# Minibinder side chains against an Arm DNA-binding domain-containing protein

The target was an Arm DNA-binding domain-containing protein from Pseudomonadota.

Target sequence: MLTNLALKALKPEPKPYKKSDGGGLFILVEANGSKLWRFTYRHKGKQKLLSGGRFPQVSLVEARAWREMMKHQLALGLDPSEERRKEAEATSVGEGSSFEDVAREWLEARMLS

Starting binder sequence: SEEAEESRERIAAFFANGYSLLRLARRHPEKAGELAAFRREYFDELREVVRDPRLDEFYERVMRALAEQ

Predicted starting complex, target first:
Amino acid sequence: MLTNLALKALKPEPKPYKKSDGGGLFILVEANGSKLWRFTYRHKGKQKLLSGGRFPQVSLVEARAWREMMKHQLALGLDPSEERRKEAEATSVGEGSSFEDVAREWLEARMLS
Amino acid sequence: SEEAEESRERIAAFFANGYSLLRLARRHPEKAGELAAFRREYFDELREVVRDPRLDEFYERVMRALAEQ
Repeated sequence: MLTNLALKALKPEPKPYKKSDGGGLFILVEANGSKLWRFTYRHKGKQKLLSGGRFPQVSLVEARAWREMMKHQLALGLDPSEERRKEAEATSVGEGSSFEDVAREWLEARMLS
Repeated sequence: SEEAEESRERIAAFFANGYSLLRLARRHPEKAGELAAFRREYFDELREVVRDPRLDEFYERVMRALAEQ
């Protein structure tokens, strides 16, 4: 539903507003011009909301992948907000660096060749 | 190019999701089989979009590096 062109064209308004991409993902446009990814879902009868970062630092493709991960967790009976908290507590600097280093190295080699 | 940038974004998203799925499997060992199946589904989708035959070798390198942590 959303496109990169549409996202870039969104202008701030006096009141914050949102534009849906479906499946619980939407972009929130704040009065100051910030464009913020949000994911809304229901878990055990309660409506919940997660922050997914800022456009364009988090791209439309990345936000959609994030939505699919959250839906995956829900399909398994997990609460995405709780899993985010647990992952943040378990994360160490060394752990994240190794995985990201390998992935970034591959991307750079492909882009240069 | 715009195609190269989209491919880079999809690959980055794949590894972020794959890493998250692996860490989820460690926290929920009773769901490890289902999470591995989901990770394979994500990888199959990436293979169709990127269409680079070296992707399988790269995937194995990443999974091996993660297993050593």

All structures and binding outcomes here were computed predictions, not experimental measurements.

## 1. E9Q, L24Q and L35K

E9Q and L24Q in the binder's first helix, with L35K in its second, gave a large predicted loss against the starting design. E9 had rested on target S59 and V61, L24 on target Q73 and E83, and L35 on target L76. The variant could not be placed reliably. Making two leucines polar may have removed needed hydrophobic surface.

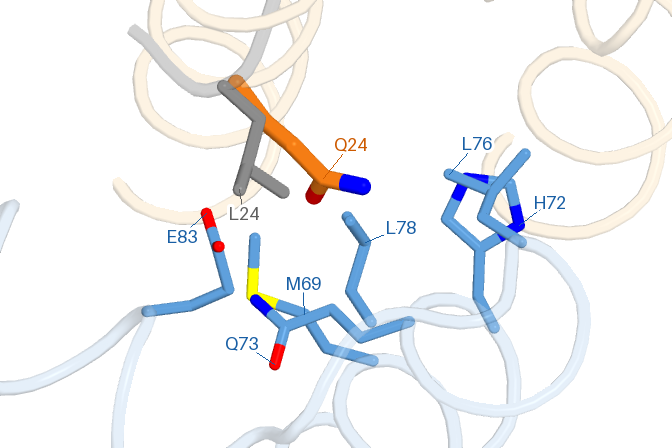
L24Q near target Q73, L76, L78 and E83, with the old side chain gray, the new one orange and target residues blue. Dashes in these pictures mark polar contacts in a single prediction; the text counts only contacts that most of the models share.

## 2. N17L and R23K

With N17L and R23K in the first helix, the design came out behind the start in the prediction. N17 had hydrogen-bonded to the backbone of target A65, while R23 had formed salt bridges with target E87 and E95 and a hydrogen bond to T91. The new binding geometry was uncertain. Leucine's side chain cannot hydrogen-bond and lysine offers fewer donors than arginine, so either change could have mattered.

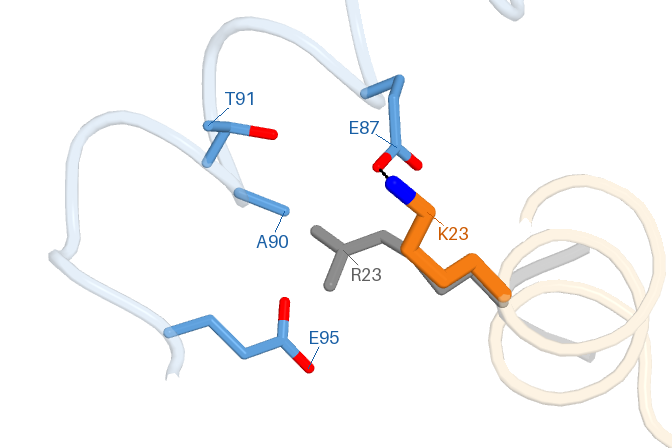
R23K beside target E87, T91 and E95.

## 3. L24F and A65L

The design combining L24F with A65L, in the third helix, was predicted to bind far more weakly than the start. Binder A65 had made no lasting target contact, whereas L24 had lain against target Q73 and E83. No dependable complex emerged. Phenylalanine preserved hydrophobicity, so its ring may have fitted poorly, though A65L could also have been responsible.

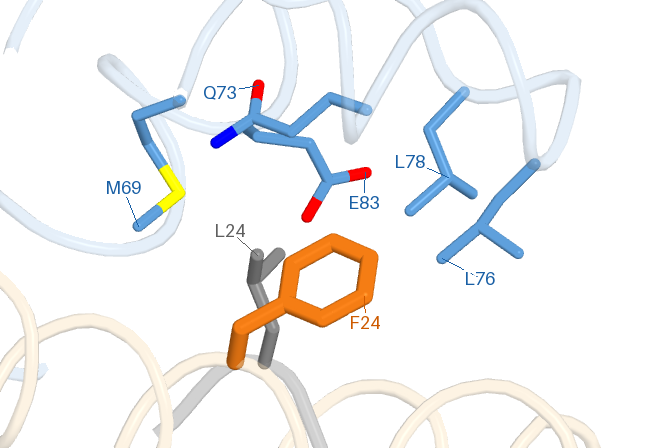
L24F laid onto the earlier design's pose, near target Q73, L78 and E83.

## 4. A12R and Y19R

A12R and Y19R, both in the first helix, came out ahead of the start in the prediction. A12 had only grazed target E62 and L107; the longer, positive R12 formed a salt bridge with E62. R19 gave up the tyrosine's packing on target F99, and binder R27 stopped packing against target E87. The new charge pair plausibly outweighed these losses, although neither replacement was tested alone. Both were carried forward in the best design so far.

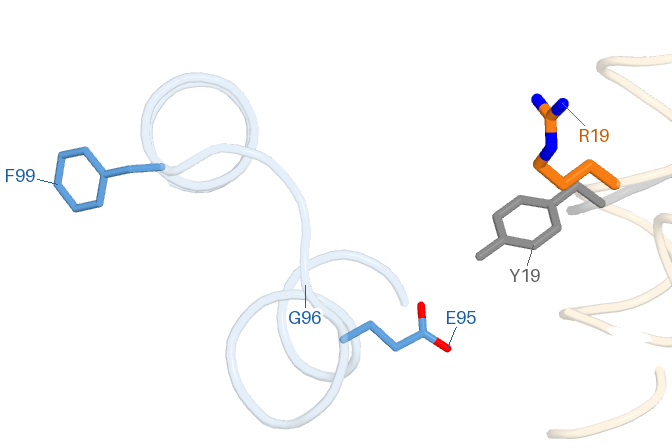
Y19R near target E95, G96 and F99.

## 5. E9S and L24K

E9S and L24K in the first helix were predicted to be strongly deleterious relative to design 4. The variant's position on the target was unresolved. Serine may have been too short to cover target S59 and V61 as E9 had. Lysine might have seemed a natural partner for target E83, but any attraction failed to rescue this combination.

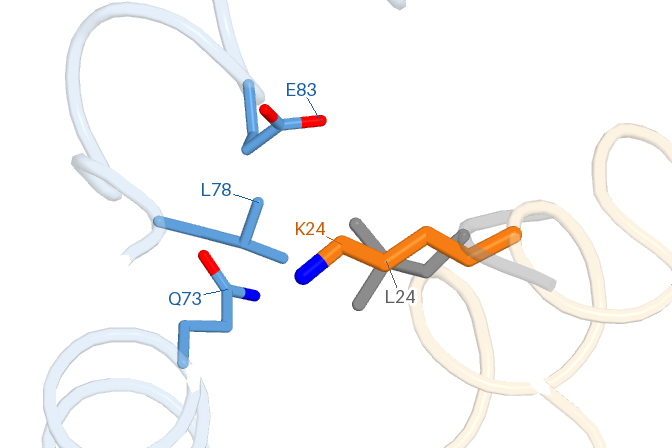
L24K laid onto the earlier design's pose, beside target Q73, L78 and E83.

## 6. R12L and L24H

The first-helix pair R12L and L24H fell far behind design 4 in the prediction. Leucine could not maintain R12's salt bridge with target E62, and histidine put a polar ring where L24 had met target Q73 and E83. Without a trustworthy model of the complex, the two effects could not be separated.

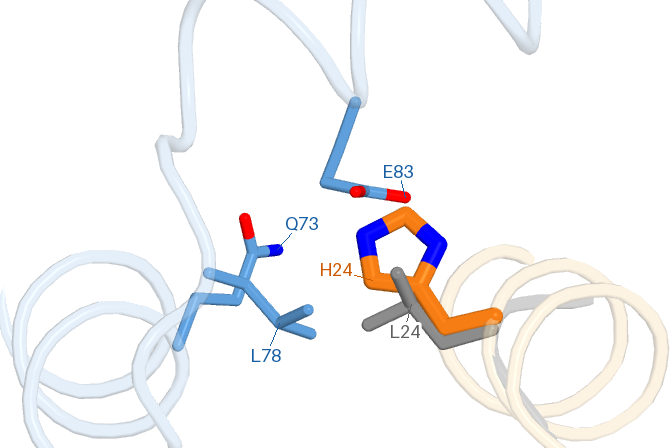
L24H laid onto the earlier design's pose, with target Q73, L78 and E83.

## 7. E6F and L24N

A large predicted loss against design 4 followed E6F and L24N in the first helix. E6 had touched target V61, and the variant had no well-defined placement. Asparagine is close to leucine in size but polar, suggesting that size alone was insufficient at position 24, although E6F may have contributed.

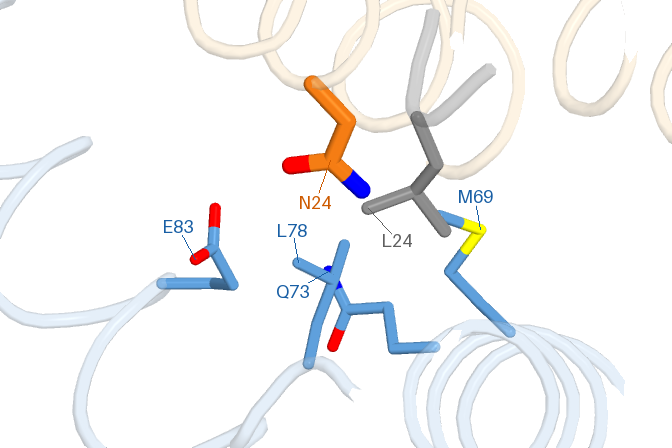
L24N among target M69, Q73, L78 and E83.

## 8. K31P and E34D

With K31P and E34D in the second helix, the binder was predicted to bind much worse than design 4. K31 had hydrogen-bonded to the backbone of target L76 and leaned on L78, while E34 had packed against L76. The new arrangement was uncertain. Proline cannot donate that bond and can distort a helix, and aspartate has less reach than glutamate, so both were plausible causes.

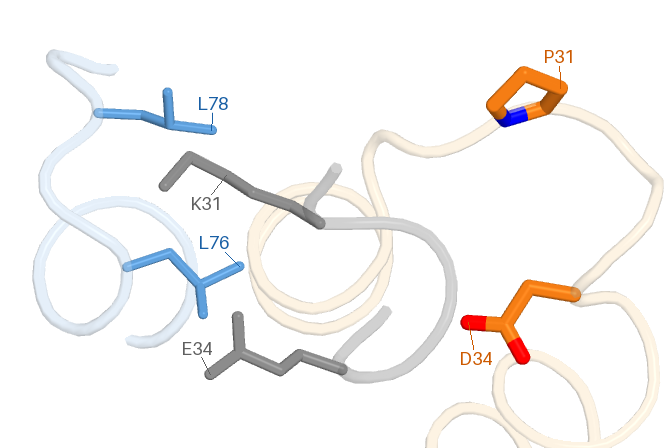
K31P and E34D laid onto the earlier design's pose, near target L76 and L78.

## 9. E9Q, F15I and L35M

E9Q and F15I in the first helix, with L35M in the second, produced a predicted gain over design 4. Q9 kept the contacts with target S59 and V61, and M35 kept a hydrophobic side chain on target L76. F15 had lacked a stable partner in design 4, but I15 packed against target A103. Binder R19, R27 and V62 also gained packing on target E100, E87 and A103, respectively.

All three replacements were carried forward. E9Q had also appeared in design 1, so that predicted loss more likely arose from its leucine replacements.

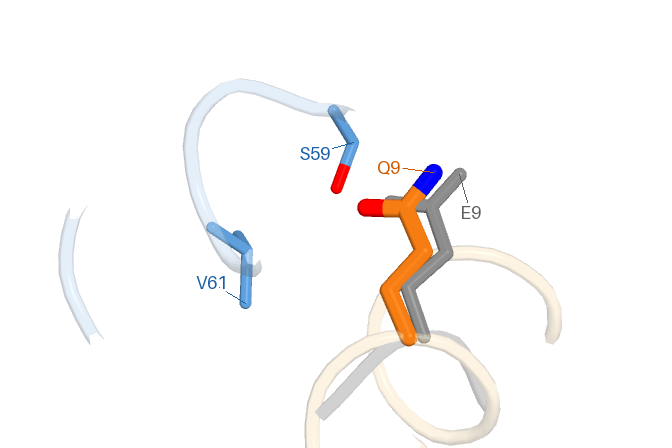
E9Q beside target S59 and V61, with the old binder laid onto the new pose.

## 10. R10M and I15F

R10M and I15F in the first helix were predicted to weaken binding relative to design 9. M10 only brushed target V61, on which R10 had packed. F15 reached target F99 as well as A103, and binder R61 gained a salt bridge with target E105. However, binder E6 lost target V61, V62 lost target A103, and Q69 lost its hydrogen bond to target S97. The larger ring's added contact may have come at a cost elsewhere.

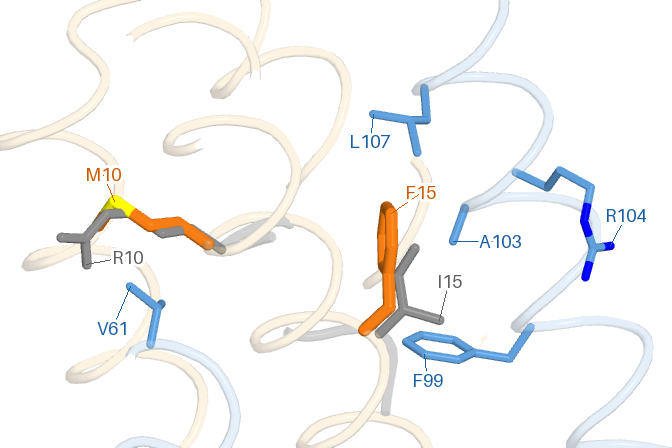
I15F and R10M with target V61, F99, A103 and L107.

## 11. E6R and L24I

The design carrying E6R and L24I in the first helix came out behind design 9 in the prediction. R6 no longer held against target V61, and I24 retained target Q73 but lost E83. Binder S20 gained target M69, while third-helix contacts with target S97, F99 and A103 disappeared. Isoleucine differs from leucine only in branching, suggesting that shape mattered at position 24, though E6R clouded that inference.

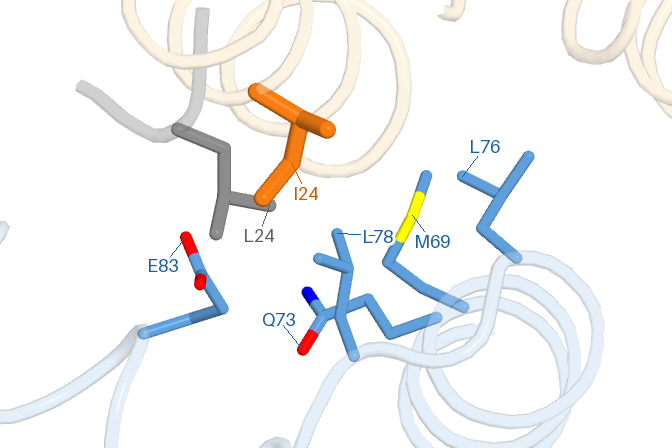
L24I near target Q73, L76, L78 and E83.

## 12. E34R and Y42K

With E34R and Y42K in the second helix, the design was predicted to bind more tightly than design 9. R34 preserved the packing on target L76 and added a hydrogen bond to the backbone of target A75, which glutamate could not donate. Position 42 stayed marginal, grazing target E68 instead of A65.

Elsewhere, gains included binder I15 on target F99 and a salt bridge from binder R61 to target E105, while losses included binder L22 on F99. The backbone bond was a plausible, unproven source of the benefit. This became the best design so far.

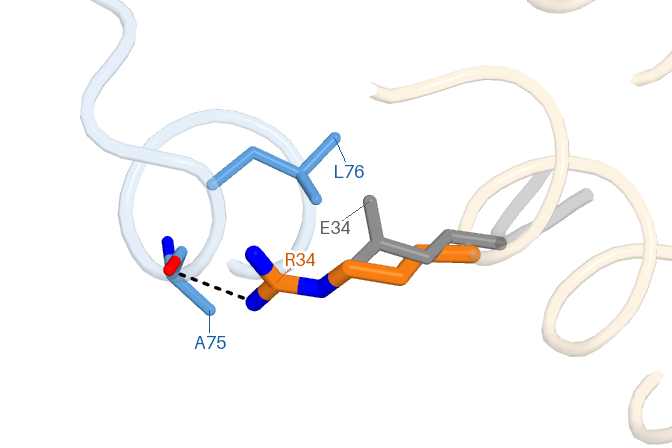
E34R beside target A75 and L76.

## 13. K31R and V62F

K31R in the second helix and V62F in the third were together predicted to be neutral against design 12. R31 reproduced lysine's hydrogen bond to the backbone of target L76 and its packing on L76 and L78, suggesting that either long donor served. F62 kept target F99 but lost V102. Neither replacement was retained.

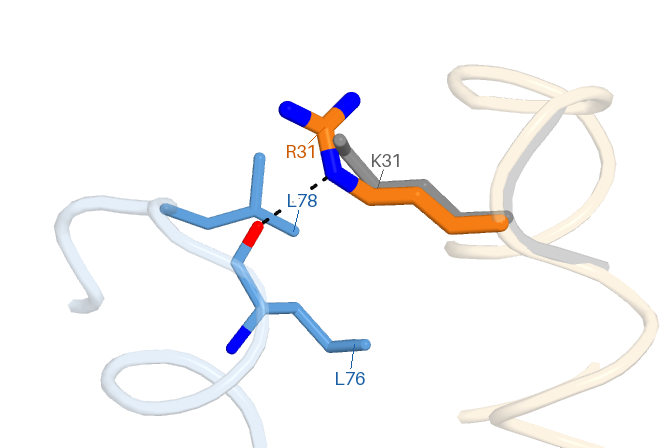
K31R beside target L76 and L78.

## 14. R27K and A65E

R27K in the first helix and A65E in the third left predicted binding about level with design 12. R27 had formed salt bridges with target E83 and E87 and packed on K86; lysine scarcely reached them. Binder position 65 remained peripheral, and the salt bridge from binder R61 to target E105 vanished. The contacts did not explain why these losses cost so little. Design 12 remained the best so far.

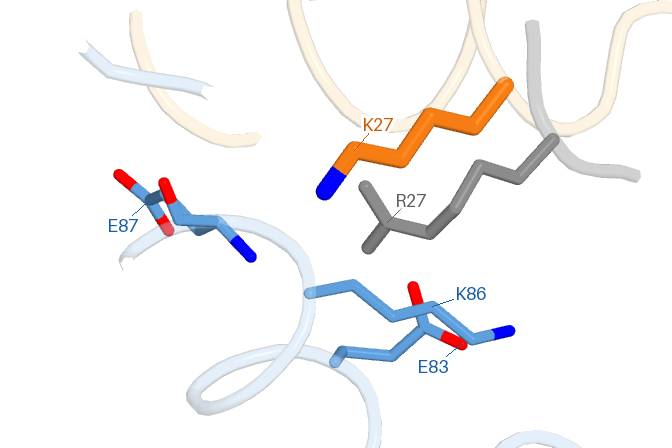
R27K near target E83, K86 and E87.

## 15. A16G and F58H

A16G in the first helix and F58H in the third were jointly predicted to be beneficial relative to design 12. Position 16 had no persistent target contact before or after. F58 had packed on target V102, A103 and W106, whereas H58 only skimmed W106.

The binder shifted, bringing its L22 onto target F99 and its L24 onto target L78. Binder I11 lost target W106, I15 lost target F99 and A103, and R19 approached the like-charged target R104. Smaller side chains may have allowed better seating overall, but the contacts gave no clear explanation. Both replacements were carried forward.

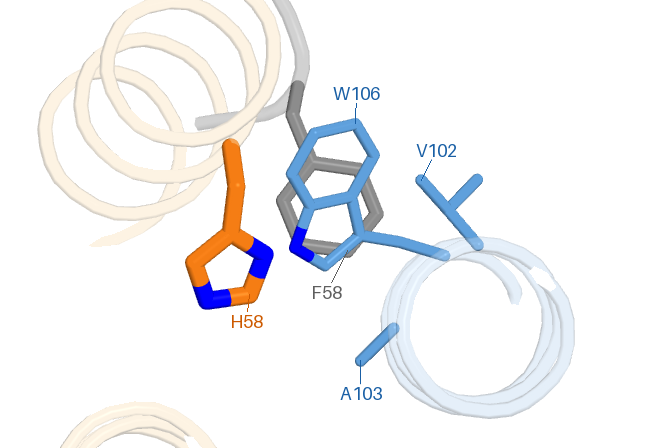
F58H with target V102, A103 and W106.

## 16. I15F, N17Q and H58F

I15F and N17Q in the first helix, with H58F in the third, brought a predicted loss against design 15. F15 contacted target A103 instead of L107. Q17 kept the hydrogen bond to the backbone of target A65 but packed on A65 instead of M69. F58 regained target A103 and W106, while binder E6 lost target V61. As in design 10, restoring F15 accompanied weaker predicted binding, though no single replacement could be blamed.

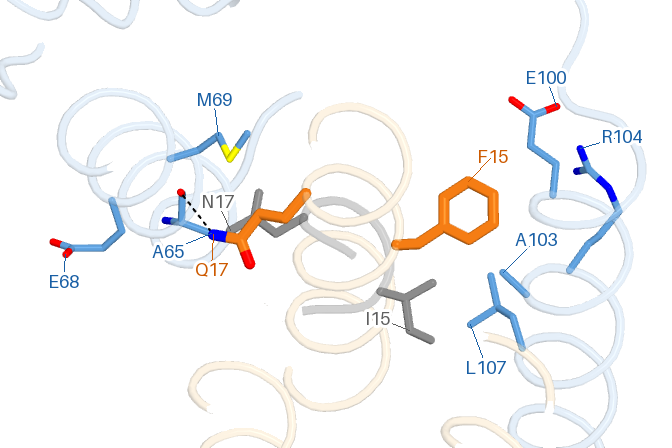
I15F and N17Q with target A65, M69, A103 and L107.

## What the predictions favored

Design 15 was the best overall, with a confidently modelled interface and far better predicted binding than the start. It carried E9Q, A12R, F15I, A16G, Y19R, E34R, L35M, Y42K and F58H.

Final binder sequence: SEEAEESRQRIRAFIGNGRSLLRLARRHPEKAGRMAAFRREKFDELREVVRDPRLDEHYERVMRALAEQ

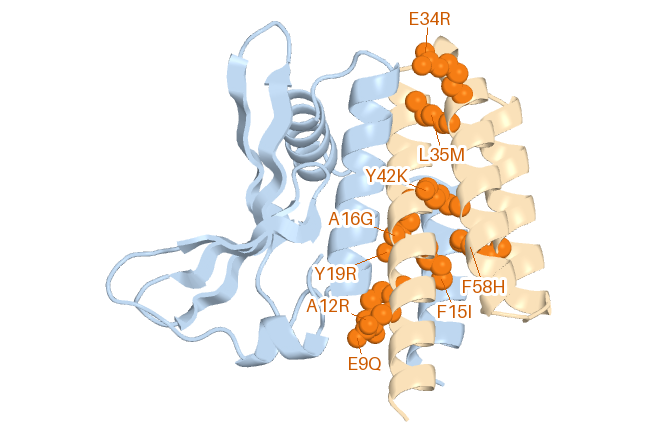
The final complex, with the target pale blue, the binder pale orange and side chains that differ from the start as orange spheres.

Because replacements always came in groups, these preferences were inferences. The clearest was for leucine at binder position 24, against target Q73, L78 and E83: every design that replaced it was predicted to bind worse. Nearby, the predictions favored long hydrogen-bond donors toward the target backbone, lysine or arginine at 31 for L76 and arginine at 34 for A75, with leucine or methionine at 35 covering L76.

Along the binder's first helix, they favored E6, Q9 and R10 around target V61, and N17 at the backbone of target A65. Arginines at 12 and 23 paired with target E62 and E87, while position 27 tolerated lysine. Binder L21 and F38 covered target M69, and L22 lay on target F99.

The predictions argued against proline at 31, lysine at 35, loss of the arginine at 12 and any of the tested substitutes for L24. Extra aromatic packing was no assured benefit either: the favored designs had isoleucine at 15 and histidine at 58, both smaller than the original phenylalanines.